The target is a sugar nucleotide-binding protein from Bifidobacterium longum, or possibly one domain of it. The binder is a nanobody of 112 residues.

Target sequence: YTDIDEFDFSDPKAYEAYDWSLYGTIINAEELSADKCEIGENHARAWTINAQGPALLSRAAKDHHVTLVHASTDKVYGADSEAKAIAPESVYGQTKAAGDIAVANAPEHYILRRSESADSRNIVDTLFQLLDSHAEYGVYAVGD

Starting nanobody: EVQLVESGGGLVQAGGSLRLSCVASGIGSNLDTMAWYRQPPGNERDWVATIIRRQINYADSVKGRFTVSRDNAKNTLYLQMNSLEPEDTATYYCWDFVNVIWGQGTLVTVSS

Computed backbone of the complex, before any changes:
Amino acid sequence: YTDIDEFDFSDPKAYEAYDWSLYGTIINAEELSADKCEIGENHARAWTINAQGPALLSRAAKDHHVTLVHASTDKVYGADSEAKAIAPESVYGQTKAAGDIAVANAPEHYILRRSESADSRNIVDTLFQLLDSHAEYGVYAVGD
Amino acid sequence: EVQLVESGGGLVQAGGSLRLSCVASGIGSNLDTMAWYRQPPGNERDWVATIIRRQINYADSVKGRFTVSRDNAKNTLYLQMNSLEPEDTATYYCWDFVNVIWGQGTLVTVSS
């Protein structure tokens, strides 16, 4: 597994210089936090980090046949999360939803939509269970 | 490979209107999840609006003045810009989140 915390999503040359052949699975947990996304001065950063970054990673994962794991949020569902329809109301939800849609185009992906109650152990346990069982690619809830 | 081509930019006086087009072409092109960005002279690209399927979201600075629309038959995304202000002067880009590609941009200059 590879955590891509040091990757500069805003620099196109970083994608070209990266040796993708060294990775079988990429775990993207990078985001601009929900409270920072709602500050108007941060809207451009929110779209860059939460939406464009995952889009660029999904293209790289597709091109290099790498499995992409993307940490996401149930805030993409909007106020009525029981409907499970993408209807984000916040800038955080909007930017994460765009990122999720982009990641879904990587052939090998897991999108982990956490609730506010999820802790890091829940996320890690879910991820390892999915990988060990060769679960179908797609969207999974974390923190029920 | 997917390509995006913007057009419709030009010089306009404050209070005027312009309609920008972003034509997508190539295998795999669609307009499900797209954005408009703009880059003012000497500044970084700044988010203007995003369309996610049927949901459209606008930056506060353009809300009420700019409208995004889509014509899937022509594979074209539009940005209708009304009540233009000098601060709207920028190169406008369309961005495709799915195909991970920018257009080459179209320049809008709003004179006072």

The site is mostly helical. It includes the target's aromatic W47, several alanines (A51, A55, A97, A98), I101 and the polar H43, Q52, R59, Q94 and N105, with I86 and P88 contributed by a loop. Numbering runs sequentially along each chain, without an antibody scheme.

Nothing here has been assayed: all structures and effects on binding are a model's predictions. Each candidate mutates the parent, meaning the best nanobody so far.

## Candidate 1: Q55E

Q55, in the binder's CDR2, hydrogen-bonds to the backbone of target P88. The Q55E variant is predicted to bind worse, so the parent stays. Glutamate loses that bond and only grazes target Q94. It cannot donate a hydrogen bond as the amide does, and it probably also pays for bringing an unpaired charge to the interface.

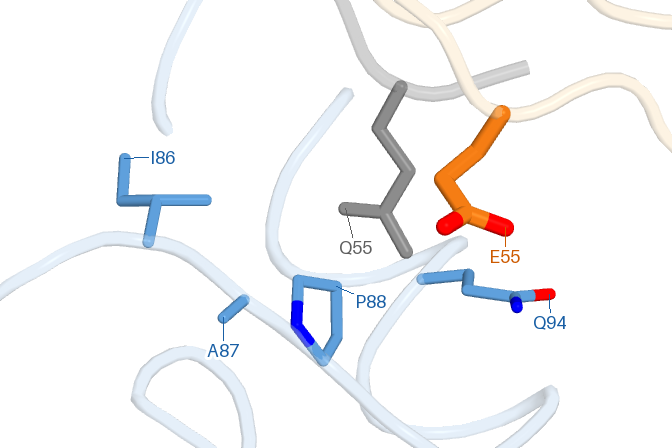
Q55E near target I86, A87, P88 and Q94, with the old side chain gray, the new one orange and target residues blue. Dashes in these pictures mark polar contacts in a single prediction; some don't hold up in repeat predictions, and the text doesn't count them.

## Candidate 2: R53L

R53 in CDR2 makes marginal contact with target I86 and I101. With R53L, the binder is expected to bind better, and this becomes the parent. Leucine itself only brushes I86, but binder I52 now rests against target A97 and I101, and binder Q55 gains a hydrogen bond to target Q94. Removing a charge beside two isoleucines may let the loop settle closer.

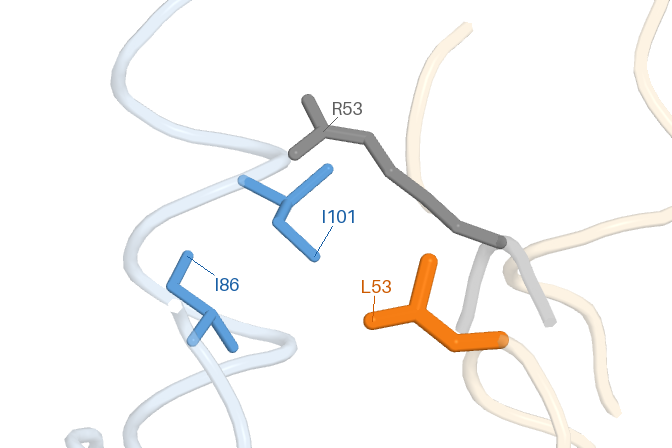
R53L beside target I86 and I101.

## Candidate 3: Q55S

Binder Q55 now hydrogen-bonds to target Q94 and the P88 backbone, and also lies against Q94. Carrying Q55S, the binder is modelled to bind about as before, and the parent is kept. Serine makes neither bond and scarcely reaches Q94. Those bonds seem to add little, perhaps because water can replace them, which points to charge as glutamate's problem.

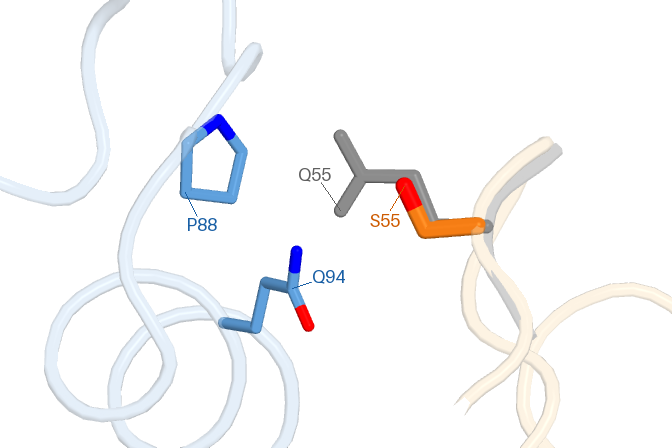
Q55S with target P88 and Q94.

## Candidate 4: I52K

I52 in CDR2 sits against target A97, A98 and I101. With I52K, the predicted interaction loses a great deal of strength, and the mutation is dropped. The model cannot place this binder reliably, so there are no new contacts to read. A likely cause is the cost of burying a charged amine on a nonpolar patch.

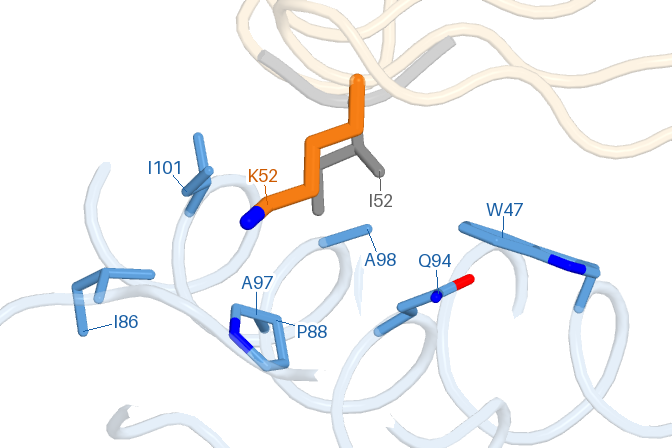
I52K among target residues including A97, A98 and I101.

## Candidate 5: T50L

T50 in CDR2 lies against target W47. T50L greatly weakens predicted binding, and the parent stands. Again no trustworthy arrangement of the complex emerges. Leucine usually suits a tryptophan ring, so the trouble is probably size: this spot may have no room for much more than threonine.

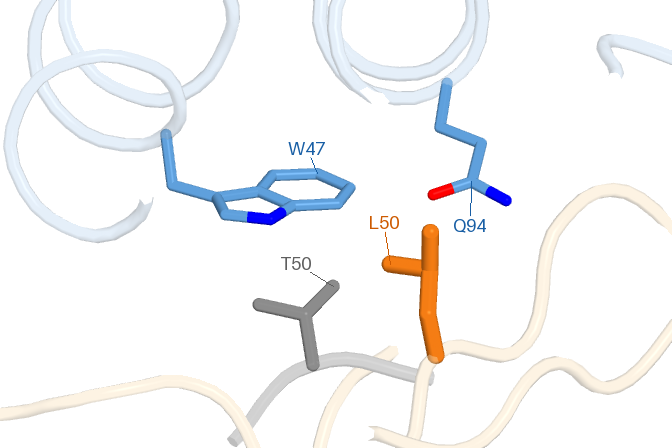
T50L with target W47 and Q94.

## Candidate 6: I52R

I52R puts arginine in place of the isoleucine covering target A97, A98 and I101. Its computed effect is to reduce binding sharply, and it is discarded. Arginine contacts target P88 instead of that patch, and binder Q55 loses its hydrogen bond to target Q94. As with lysine, a long charged chain appears to fit poorly here.

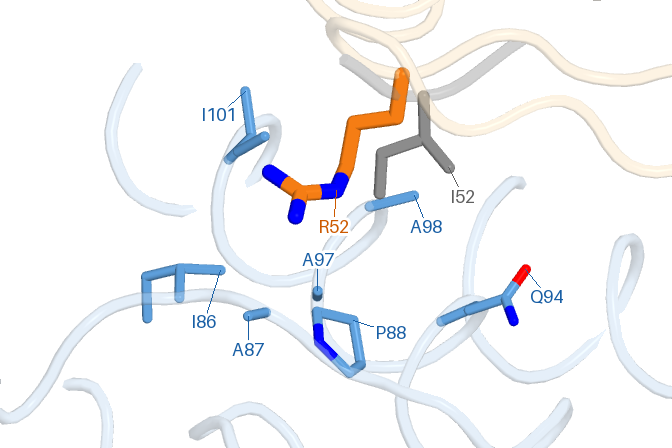
I52R with nearby target residues, including P88, A97, A98 and I101.

## Candidate 7: I52V

I52V shortens the same isoleucine, still on target A97, A98 and I101, by one carbon. The variant is predicted to bind better and becomes the parent.

Valine nestles against target W47 and A98. Binder T33 and L53 now reach target I101, and binder Q55 leans on target P88. Two contacts go: the hydrogen bond from Q55 to target Q94, and that of binder W102 with target Q52. A smaller side chain that stays nonpolar plausibly lets its neighbours close in.

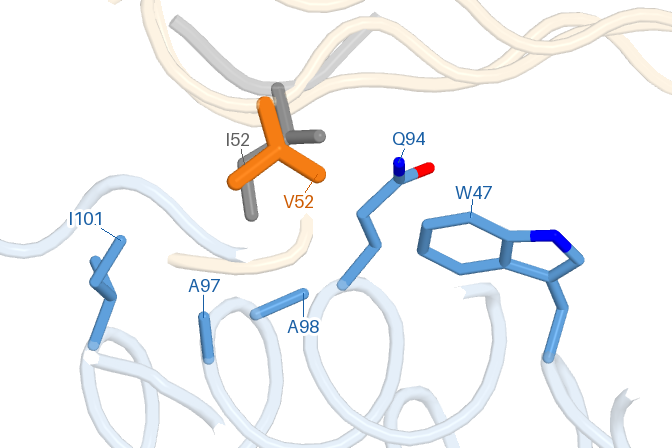
I52V with target W47, Q94, A97, A98 and I101.

## Candidate 8: N57D

N57 in CDR2 touches target W47 and hydrogen-bonds to target Q94. If N57D is made, the model expects better binding, so the mutation is carried forward. Aspartate switches partners, lying against target H43 and W47 and hydrogen-bonding to both, while binder T33 slips off target I101. Both target rings can offer an NH donor, which likely suits a carboxylate with its two accepting oxygens.

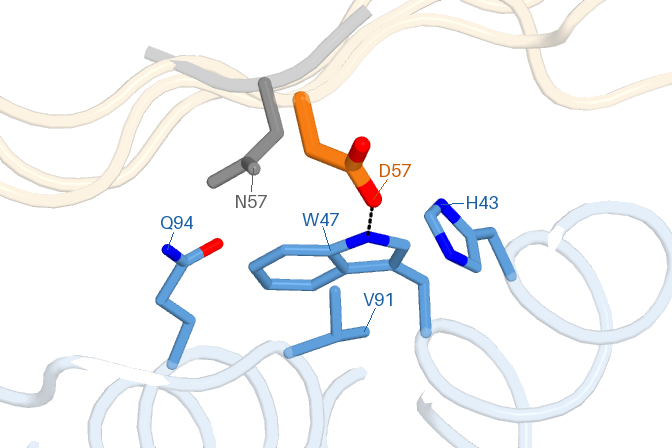
N57D with target H43, W47, V91 and Q94.

## Candidate 9: T33A and Q55S

In this parent, T33 in CDR1 contacts target A98, and binder Q55 rests on target Q94. With T33A and Q55S together, the binder is predicted to bind more readily, and both pass into the new parent.

Alanine only skims target A98 and I101, while serine keeps the Q94 contact. In CDR3, V98 now meets target N105 and forms a backbone hydrogen bond with it. Two smaller side chains may allow a closer approach. Q55S alone is neutral on an earlier parent, but T33A is never tried alone, so neither can take sole credit.

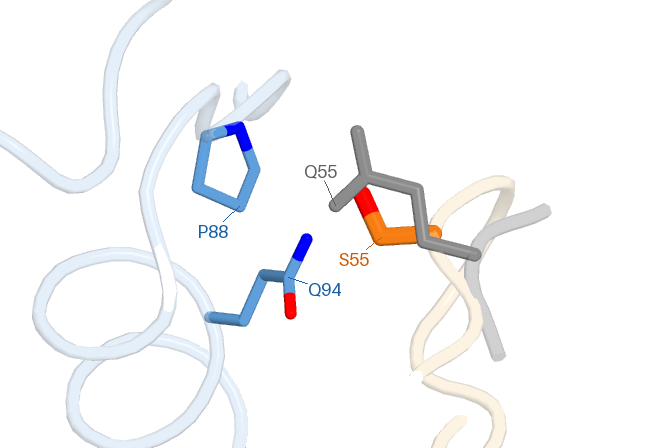
Q55S, one of the paired mutations, with target P88 and Q94.

## Candidate 10: N99G

N99 in CDR3 is only just in contact with target R59. The modelled interaction of the N99G variant keeps roughly the strength of the parent, which is retained. Glycine is similarly peripheral to R59, and binder V98 loses its packing against target N105. The asparagine side chain apparently contributes little.

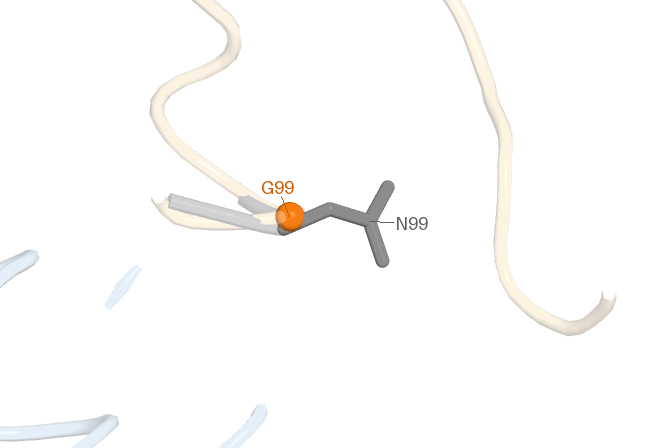
N99G, with no target residue near enough to be drawn.

## Candidate 11: I56T and V98I

I56 in CDR2 grazes target Q94, while binder V98 has its packing and backbone bond with target N105. Together, I56T and V98I have essentially no effect on predicted binding, and neither is kept. Threonine stays at the fringe of Q94. Isoleucine preserves both N105 interactions and adds target I101, but binder V52 loses a contact it has in the parent with target A97. The gain and loss may cancel.

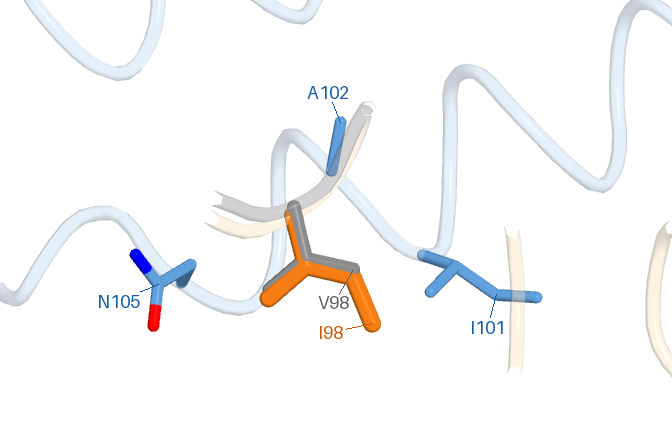
V98I, one of the paired mutations, with target I101, A102 and N105.

## Candidate 12: V98I

Here V98I alone replaces the valine lying against target N105. It does essentially nothing to computed binding, and the parent is unchanged. Isoleucine keeps the backbone bond to N105 but shifts its packing to target I101. The extra carbon seems to exchange one contact for another, and comparison with the previous candidate suggests that I56T is also about neutral.

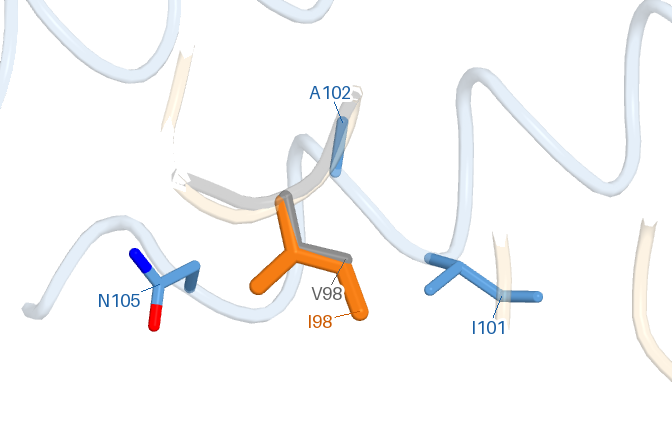
V98I alone, with target I101, A102 and N105.

## Candidate 13: A33D

Binder A33 lightly touches target A98 and I101. The A33D variant is predicted to bind far worse and is set aside. Aspartate retains only a faint contact with I101, while packing is lost between binder V52 and target A97 and between binder V98 and target N105. A carboxylate facing this nonpolar surface probably sheds water without finding a partner, so even a position with few contacts can be restrictive.

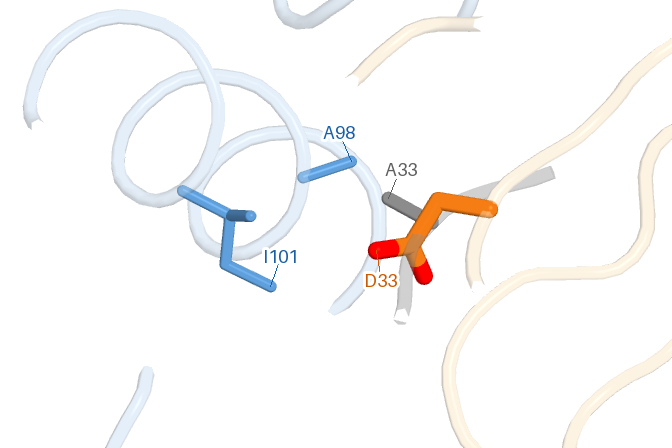
A33D facing target A98 and I101.

## Candidate 14: D57Q

Binder D57 lies against target H43 and W47 and hydrogen-bonds to both. With D57Q, the binder is expected to bind worse, so aspartate stays. Glutamine touches W47 and bonds to target Q94, just as the original asparagine does. Both amides fare worse than aspartate, supporting the idea that a short carboxylate is the better match for the two rings.

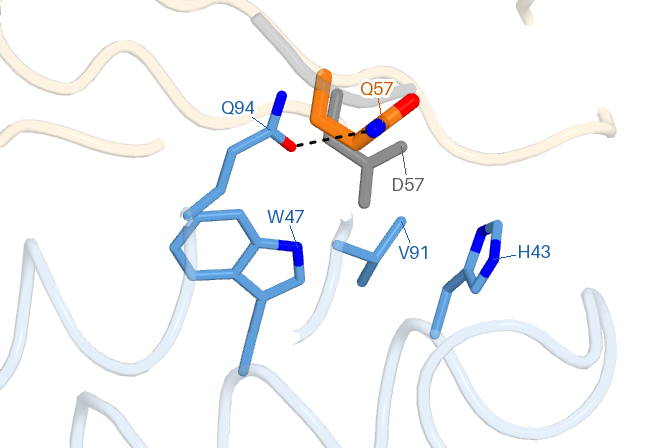
D57Q with target H43, W47, V91 and Q94.

## Candidate 15: S55R and V98S

Binder S55 rests on target Q94, and binder V98 meets target N105 through packing and a backbone bond. Given S55R and V98S, the binder is modelled to bind less readily, and the pair is rejected.

Arginine stays against Q94 and adds a backbone hydrogen bond to it, while serine keeps only the backbone bond to N105. Binder V52 moves from target A97 to Q94, and target I101 gains binder A33 but loses binder L53. The added charge, the lost nonpolar packing or both could be responsible, since these mutations are not separated.

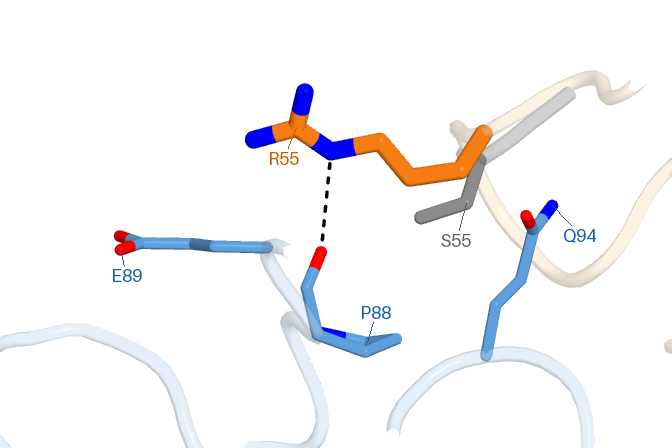
S55R with target P88, E89 and Q94.

## What the target wants

The best design is candidate 9, which carries T33A, I52V, R53L, Q55S and N57D. It is predicted to bind far better than the starting nanobody, and its interface is modelled with confidence.

Final sequence: EVQLVESGGGLVQAGGSLRLSCVASGIGSNLDAMAWYRQPPGNERDWVATIVLRSIDYADSVKGRFTVSRDNAKNTLYLQMNSLEPEDTATYYCWDFVNVIWGQGTLVTVSS

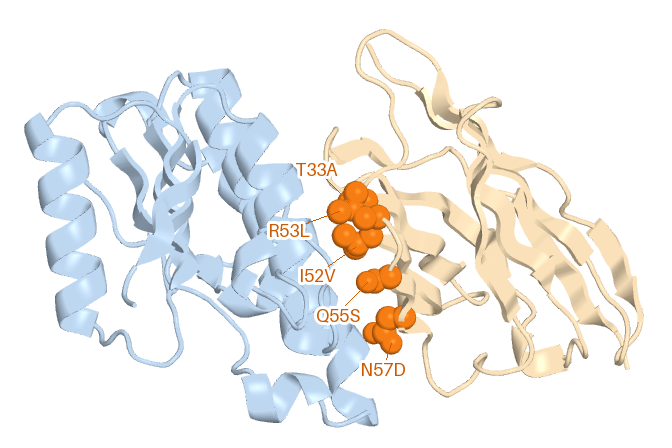
The final complex, with the target pale blue, the binder pale orange and side chains that differ from the start as orange spheres.

The predictions favor a compact CDR2 that matches the target's nonpolar surface. That means threonine at binder position 50 against target W47, valine at 52 over target W47, A97 and A98, and leucine at 53 against target I86 and I101. Charge is favored at 57, where aspartate finds hydrogen-bond partners in target H43 and W47. Small neutral residues at binder positions 33 and 55 do well as a pair.

In CDR3, valine or isoleucine serves at 98, whose backbone bonds to target N105, and position 99 tolerates glycine. Other modelled contacts come from residues that are never mutated, so their preferences are untested. Binder Y37, W95 and F97 surround target Q52, binder V100 meets target A55 and R59, and the binder's framework W47 lies on target H43, A44 and W47.

The predictions most strongly disfavor long positive side chains at binder position 52, aspartate at 33 and the bulkier leucine at 50. They also argue against glutamate at 55 and an amide in place of the carboxylate at 57.